User: The target is a TF-B3 domain-containing protein.

Target sequence: MSMISKQLTKSDIEKSLLMPTDSFGTFPVPFEGDPFFNVTAVDGTGKAWDFPCFVQPSEGIVSVGWLRFLSGKDVRAGDTVFLHRKPMDDGGGDLTASAKLKIEVKRKIRLMGEDIWAVLQ

Starting nanobody, numbered sequentially along the chain: EVQLLESGGGLVQPGGSLRLSCAASGFTISDYFMSWVRQAPGKGPEWVSGMFGIEDEPYYADSVKGRFTISRDNSKNTLYLQMNSLRAEDTAVYYCARYRYRSDFSSRTIDYRGQGTLVTVSS

This is the structural model for those sequences.
């Protein structure tokens, strides 16, 4: 299982999450030049979320529409998103459902002289 | 019932401008990824521009970047495409499309589109 993390910017929490293209494993090939696809990820409570994504291939980034996911979680710039991805089972033709992912946002806090990660739920 | 009704197409000279509208009913337009797709005679569909729902961020195909502007008026539940500096290669039927945005495993699905509006740029 691969893990990718990103420290969140103000833009990531106010607009869309910008991620490297390889964040989702084998990236689905856009159908007929349509740069839109969906990614499904499961949060720490077991709830599945469907994230619309836009590919910017010349820049090597994917924009992820995730403001519904952030609602009510008190996420701030400087918090960190973690993505745990599994290898994609690619049948090799059409765009398929993205690999299953686990998504969590965590805040580093100092507790009794040690840094620990607190999950924002 | 979901409906998408495009309008604003017509005949225009090269270098001219048109503004397309897509009036949506049966759903709230800001809840979905919405796009403009065009189809020129004898060619396959080409994605032109799109807009995330609540993130309100526009995206453009390279062929139209800098010339076209997508926008949305949520109070009228309407999507727009402002097309400037039109060229003969922009001649096509333009469709407004809604993409599925659900918690199921769907990578990419246009689930509704309008009848289209014809844009003709005479050269």
């Amino acid at each position: 299982m691969s893990m990718i993390s990103k420290q969140l910017t103000k833009s990531d929490i106010e607009k869309s999450l910008l991620m490297p293209t390889d964040s989702f494993g084998t990236f689905p090939v856009p159908f007929e030049g349509d740069p839109f696809f969906n990614v499904t990820a499961v949060d720490g409570t077991g709830k599945a979320w469907d994230f619309p994504c836009f590919v910017q291939p010349s820049e090597g980034i994917v924009s992820v529409g995730w403001l519904r996911f952030l609602s009510g979680k008190d996420v701030r710039a400087g918090d960190t998103v973690f993505l745990h991805r599994k290898p994609m089972d690619d049948g090799g033709g059409d765009l398929t459902a993205s690999a299953k992912l686990k998504i969590e946002v965590k805040r580093k806090i100092r507790l009794m002289g040690e840094d620990i990660w607190a999950v924002l739920q | 019932e979901v409906q998408l009704l495009e309008s604003g197409g017509g005949l225009v000279q090269p270098g001219g401008s048109l503004r397309l509208s897509c009036a949506a009913s049966g759903f709230t337009i800001s809840d979905y990824f919405m796009s403009w797709v065009r189809q020129a005679p004898g060619k396959g569909p080409e994605w032109v521009s799109g807009m995330f729902g609540i993130e309100d961020e526009p995206y453009y195909a390279d062929s139209v970047k800098g010339r076209f502007t997508i926008s949305r008026d949520n109070s009228k539940n309407t999507l727009y495409l402002q097309m400037n500096s039109l060229r003969a290669e922009d001649t096509a039927v333009y469709y407004c499309a809604r993409y599925r945005y659900r918690s199921d495993f769907s990578s990419r699905t246009i689930d509704y589109r309008g009848q289209g509006t014809l844009v003709t740029v005479s050269s």

Advisor: All structures and outcomes here are computed predictions, with no experimental check.

User: Do glycines in place of the binder's Asp104 and Arg108 do anything to binding at all?

Advisor: Yes, they strengthen predicted binding. In CDR3, Asp104 has no steady contact, whereas the Gly104 backbone hydrogen bonds to target Asn38 and Thr40. Position 108 trades a salt bridge with target Asp34 and packing on Phe36 for a backbone bond to Phe36. Binder Ser106 also pairs with the target's Asn38 backbone, though binder Tyr101 lets go of target Arg68. The flexible glycines probably let the loop lie along this strand, but neither can be credited alone. This variant becomes the working design.

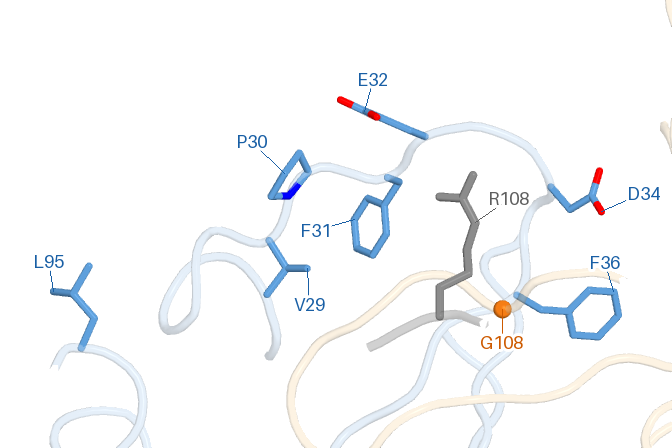
Glycine (new, orange) in place of Arg108 (old, gray), with target residues including Asp34 and Phe36 in blue. Throughout, dashed lines are the polar contacts of just the one model drawn; the text counts only contacts that most of the models share.

User: Is the variant with asparagine in place of Tyr99 a stronger or weaker binder than the working design?

Advisor: Weaker, as predicted, so tyrosine stays. This CDR3 residue hydrogen bonds to target Asp34 and rests against Phe36. Asparagine may be too short to do both, though the variant has no reliable pose to inspect.

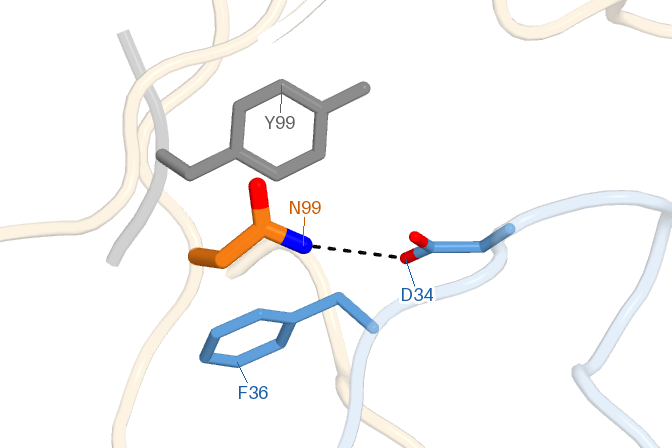
Asparagine in place of Tyr99, near target Asp34 and Phe36.

User: Are histidine in place of Phe52 and aspartate in place of Glu55 a gain or a loss, in your view?

Advisor: Seemingly a loss in predicted binding, and neither is kept. In CDR2, Phe52 covers a target patch including Pro52, Cys53, Phe54 and Gly65, while histidine only grazes Pro52. Aspartate still meets target Leu67 but lacks glutamate's hydrogen bonds to the Trp66 and Leu67 backbone. Greater polarity at 52 and shorter reach at 55 may both contribute.

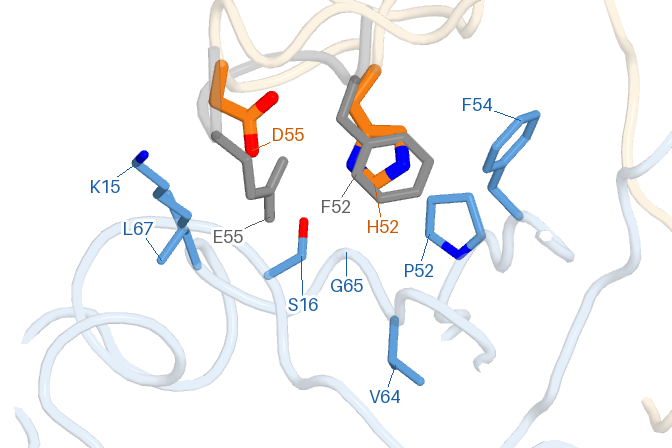
Histidine in place of Phe52 and aspartate in place of Glu55, near target Pro52, Phe54 and Leu67.

User: What do phenylalanine in place of Ser35 and methionine in place of Glu55 do to binding?

Advisor: They greatly weaken predicted binding and are dropped. No dependable pose emerges. Ser35 in CDR1 only brushes target Phe36, but a large ring may not fit there, and methionine cannot reproduce glutamate's bonds to the target backbone. Either mutation could be responsible.

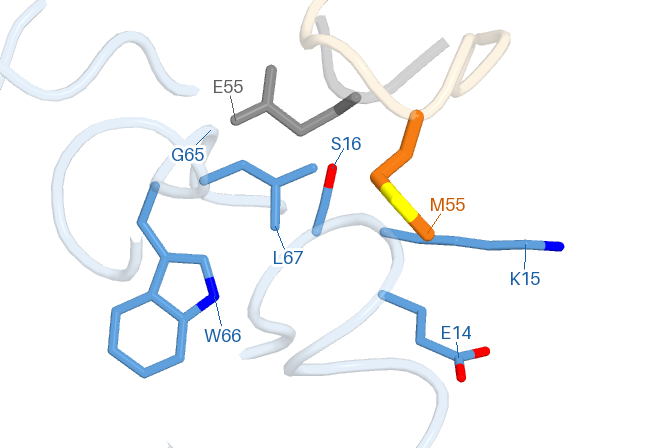
Methionine in place of Glu55, overlaid on the earlier pose near target Trp66 and Leu67.

User: Which direction does affinity move with tryptophan in place of Phe33?

Advisor: Nowhere; predicted affinity stays put, as does the working design. This CDR1 side chain shifts from target Pro52 to Phe36 and Phe54, apparently an even exchange of nonpolar contacts.

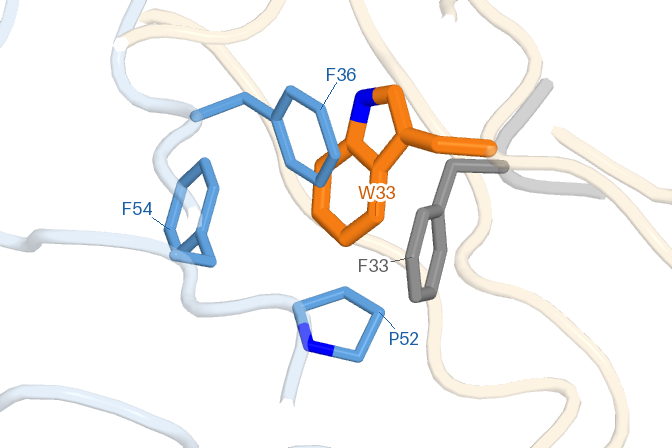
Tryptophan in place of Phe33, near target Phe36, Pro52 and Phe54.

User: Does tyrosine in place of Ser107 do anything to binding?

Advisor: Not really; it is predicted to be neutral and is not kept. In CDR3, serine skims target Pro30, Phe36 and Phe37. Tyrosine lies against target Val29, Pro30 and Phe31 and bonds to the Val29 backbone. The contacts don't explain why this brings no benefit.

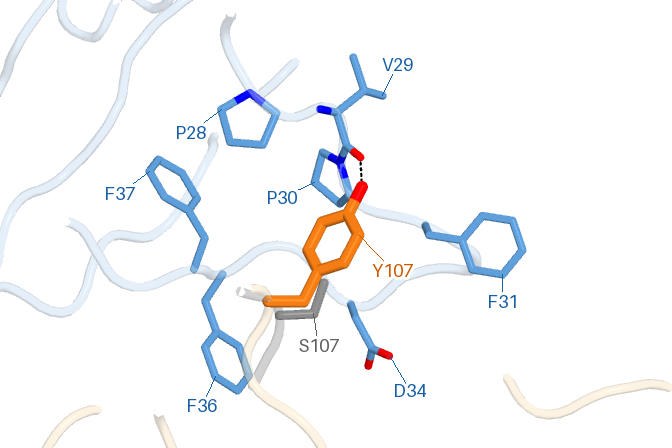
Tyrosine in place of Ser107, near target Val29, Pro30 and Phe31.

User: Is the variant with isoleucine in place of Phe105 stronger or weaker?

Advisor: Neither; it is modelled about on par, and phenylalanine stays. The CDR3 ring contacts target Phe27, Val29 and Val39, while isoleucine contacts Phe24, Phe27 and Val39. This greasy patch seems to accept either hydrophobic shape.

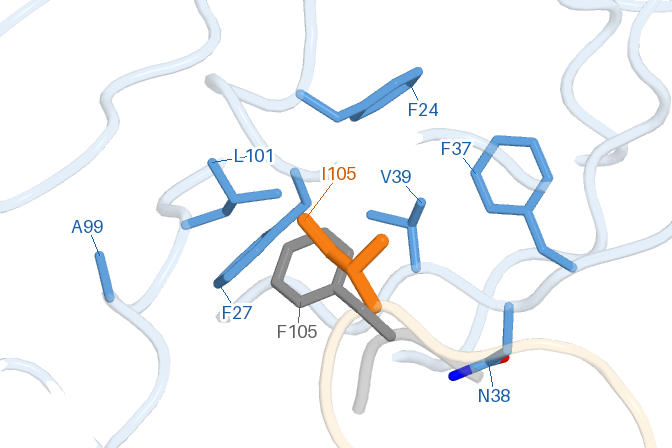
Isoleucine in place of Phe105, near target Phe24, Phe27 and Val39.

User: Would you call lysine in place of Phe52, with isoleucine in place of Tyr101, a gain or a loss?

Advisor: A predicted loss, so both are set aside. The variant cannot be placed with confidence. Lysine would bring charge to the largely nonpolar patch around target Phe54, and isoleucine removes a CDR3 ring that rests on target Asn38. Their effects cannot be separated.

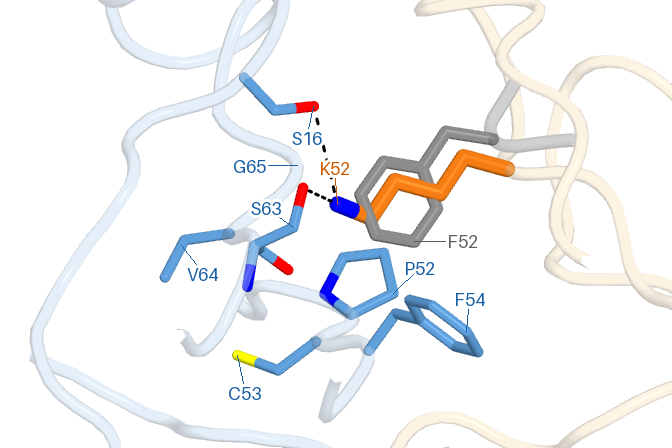
Lysine in place of Phe52, near target Pro52, Cys53 and Phe54.

User: What does glycine in place of Ser107 do to binding?

Advisor: Nothing notable; computed binding holds steady, and serine remains. Both residues only brush the target around Phe36 and Phe37, suggesting that this side chain contributes little.

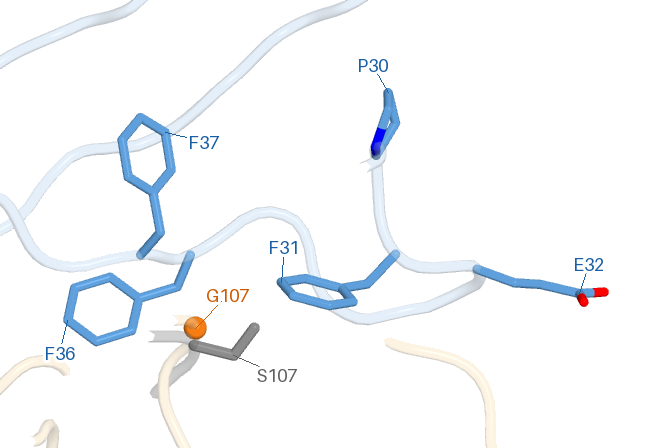
Glycine in place of Ser107, near target Pro30, Phe36 and Phe37.

User: Which way does affinity move with methionine in place of Phe52?

Advisor: Upward, in the prediction, and methionine joins the working design. Phenylalanine touches target Phe36, Pro52, Cys53, Phe54, Ser63 and Gly65, while methionine retains only Gly65, so the contacts don't account for the gain. A flexible nonpolar chain may simply fit more easily than a rigid ring.

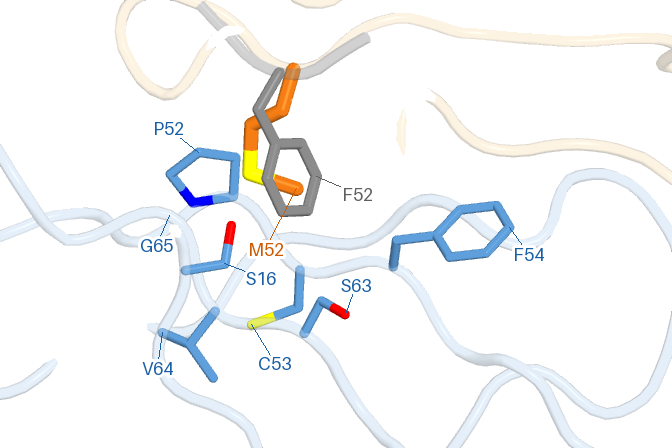
Methionine in place of Phe52, near target Phe54, Ser63 and Gly65.

User: Does glutamate in place of Phe33 affect binding at all?

Advisor: Yes, it strengthens modelled binding and is carried forward. In the current working design, Phe33 lies against target Phe36 and Phe54. Glutamate keeps both and adds Pro52, while binder Met52 gains contact with target Phe54 and Val64. No salt bridge appears for glutamate, so the benefit may come from a slimmer side chain letting its neighbours settle.

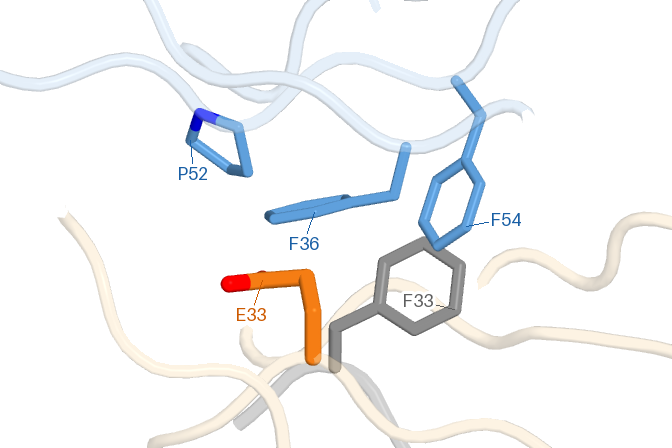
Glutamate in place of Phe33, near target Phe36, Pro52 and Phe54.

User: With glutamine in place of Met51 and phenylalanine in place of Tyr99, is the binder stronger or weaker?

Advisor: Far weaker, by prediction, and neither is adopted. There is no trustworthy pose. Phenylalanine lacks the hydroxyl that presumably bonds to target Asp34. Met51 in CDR2 hardly reaches target Phe54, but a polar replacement might unsettle its own loop, so the blame cannot go to the hydroxyl alone.

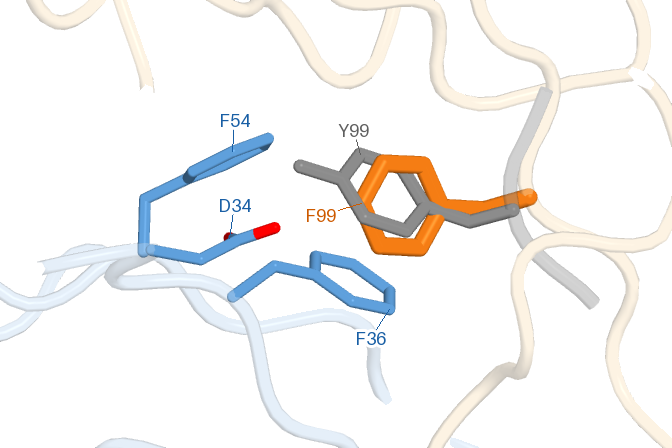
Phenylalanine in place of Tyr99, overlaid on the earlier pose near target Asp34, Phe36 and Phe54.

User: Do you see isoleucine in place of Phe105, with tyrosine in place of Ser106, as a gain or a loss?

Advisor: Seemingly a large loss in predicted binding, so the working design stands. Its Phe105 nestles among target Phe27, Pro28, Phe37 and Val39, and its Ser106 pairs backbones with target Asn38. The variant finds no convincing pose. Isoleucine alone is neutral in an earlier background, which hints that tyrosine crowds the strand pairing, although the combination could also be at fault.

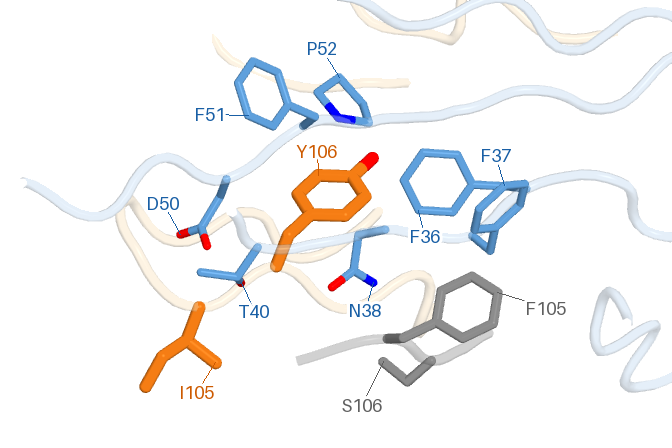
Isoleucine in place of Phe105 and tyrosine in place of Ser106, overlaid on the earlier pose near target Phe37 and Asn38.

User: What does aspartate in place of Met52 do to binding?

Advisor: It sharply weakens predicted binding, and methionine stays. Met52 now spans target Pro52 to Phe54 and Ser63 to Gly65, whereas the variant has no reliable placement. Burying a short, charged side chain on this mostly nonpolar surface is probably costly.

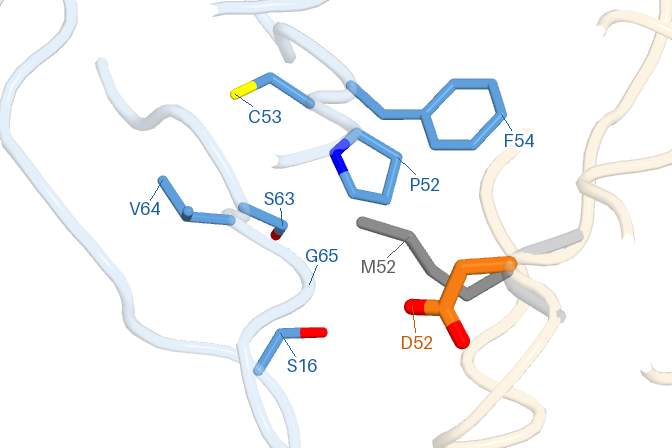
Aspartate in place of Met52, overlaid on the earlier pose near target Pro52, Phe54 and Val64.

User: Where does affinity go when aspartate in place of Met52 comes with leucine in place of Glu57?

Advisor: Steeply downward, as modelled, and the pair is dropped. The pose is again uncertain. Glu57 in CDR2 leans on target Lys15 and hydrogen bonds to the side chain and backbone of Ser16, bonds that leucine's side chain cannot make. Aspartate alone already does great harm, so leucine's share is unknown.

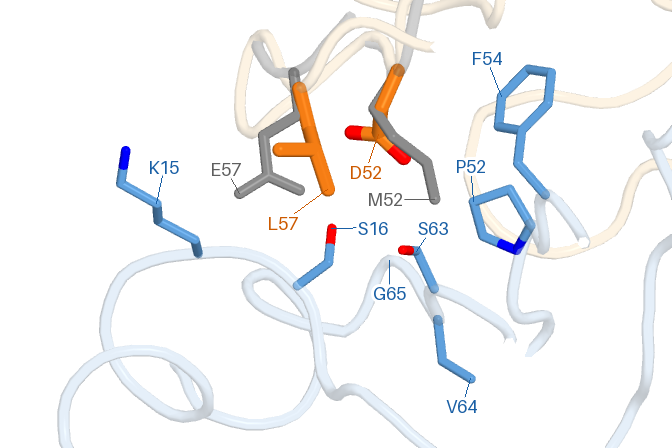
Aspartate in place of Met52 and leucine in place of Glu57, overlaid on the earlier pose near target Lys15, Ser16 and Phe54.

User: Do asparagine in place of Glu33 and glutamate in place of Gly108 change binding at all?

Advisor: Yes, they are predicted to weaken it greatly, and neither is kept. Asparagine holds on to target Pro52 but loses Phe36 and Phe54. Glu108 touches target Phe36 and Phe37 but lacks glycine's backbone bond to Phe36. Thinner packing and disturbed strand pairing could both matter.

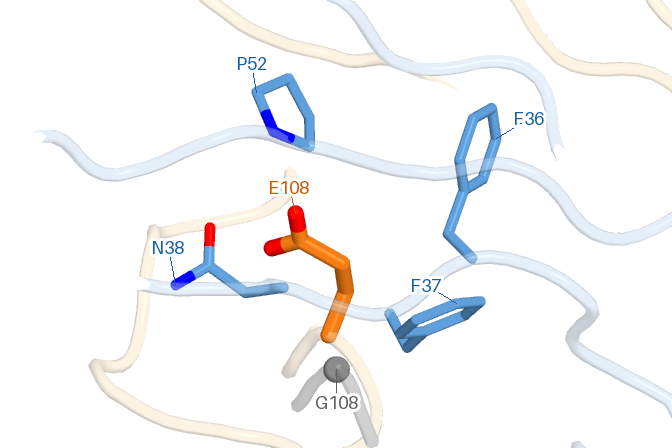
Glutamate in place of Gly108, near target Phe36 and Phe37.

User: Does threonine in place of Arg102 make a stronger or weaker binder?

Advisor: Neither; expected binding is about level, and arginine remains. This CDR3 residue bonds to target Asn38 through its backbone, while threonine makes only glancing contact there. Neither that bond nor the charge seems essential.

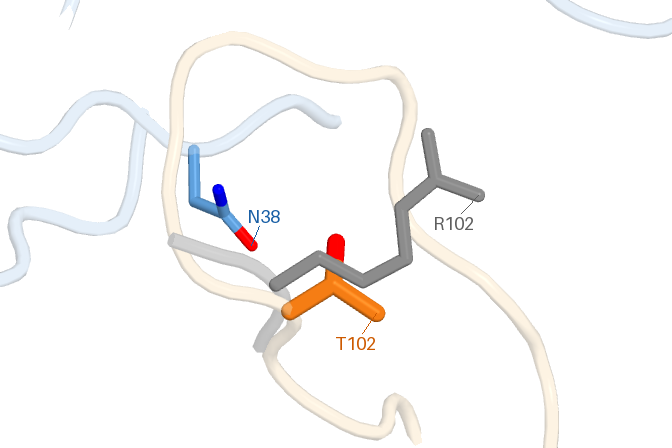
Threonine in place of Arg102, near target Asn38.

User: Are leucines in place of Glu33 and Tyr99 a gain or a loss, in your view?

Advisor: Seemingly a heavy loss in computed binding, so both are left out. Each leucine touches only target Phe36. Both positions lose target Phe54, position 33 loses Pro52, and position 99 loses its hydrogen bond to Asp34. Hydrophobicity alone appears insufficient for this pair.

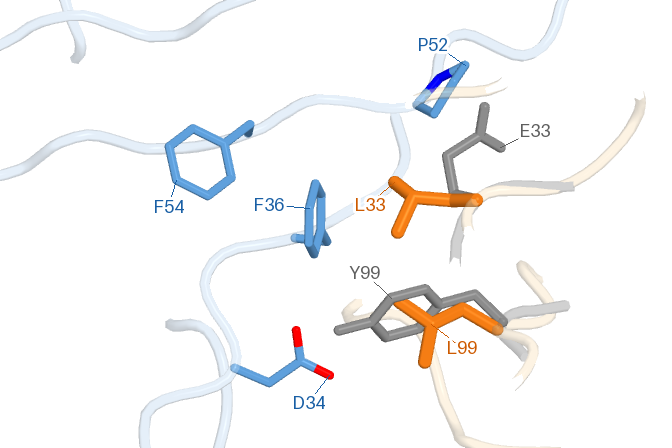
Leucines in place of Glu33 and Tyr99, near target Asp34, Phe36, Pro52 and Phe54.

User: Which design is best overall, and what does this target want from a binder?

Advisor: The best has glutamate in place of Phe33, methionine in place of Phe52, and glycines in place of Asp104 and Arg108. It is predicted to bind far better than the start, with a confidently modelled interface.

Final sequence: EVQLLESGGGLVQPGGSLRLSCAASGFTISDYEMSWVRQAPGKGPEWVSGMMGIEDEPYYADSVKGRFTISRDNSKNTLYLQMNSLRAEDTAVYYCARYRYRSGFSSGTIDYRGQGTLVTVSS

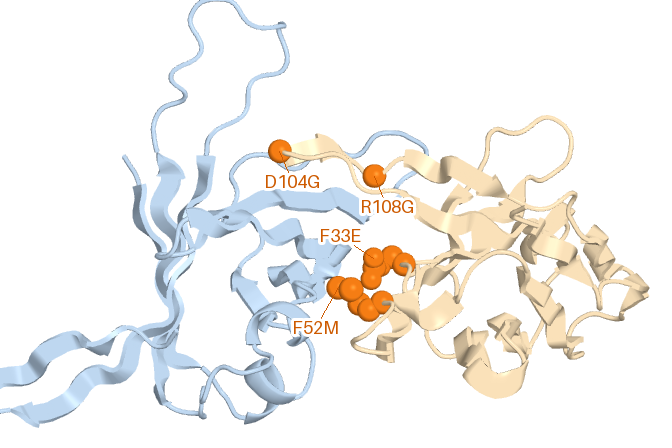
The final complex, with the target in pale blue, the binder in pale orange and side chains that differ from the start as orange spheres.

The predictions favor a CDR3 whose backbone pairs with the target strand at Phe36, Asn38 and Thr40, using the small residues Gly108, Ser106 and Gly104, with a hydrophobic side chain at 105. Around target Phe36, Pro52 and Phe54, they favor flexible, nonpolar methionine at binder position 52, glutamate at 33, and tyrosine at 99, which also bonds to target Asp34. Binder Glu55 and Glu57 supply hydrogen bonds to the target's Trp66 and Leu67 backbone and to Ser16. Binder positions 102 and 107 tolerate the mutations tried.

The predictions disfavor aspartate at 52, probably other polar or charged residues there, and replacing Tyr99. On the less certain evidence of paired mutations, they also argue against bulky residues at 106 or 108 and against giving up the reach and hydrogen bonding of Glu55.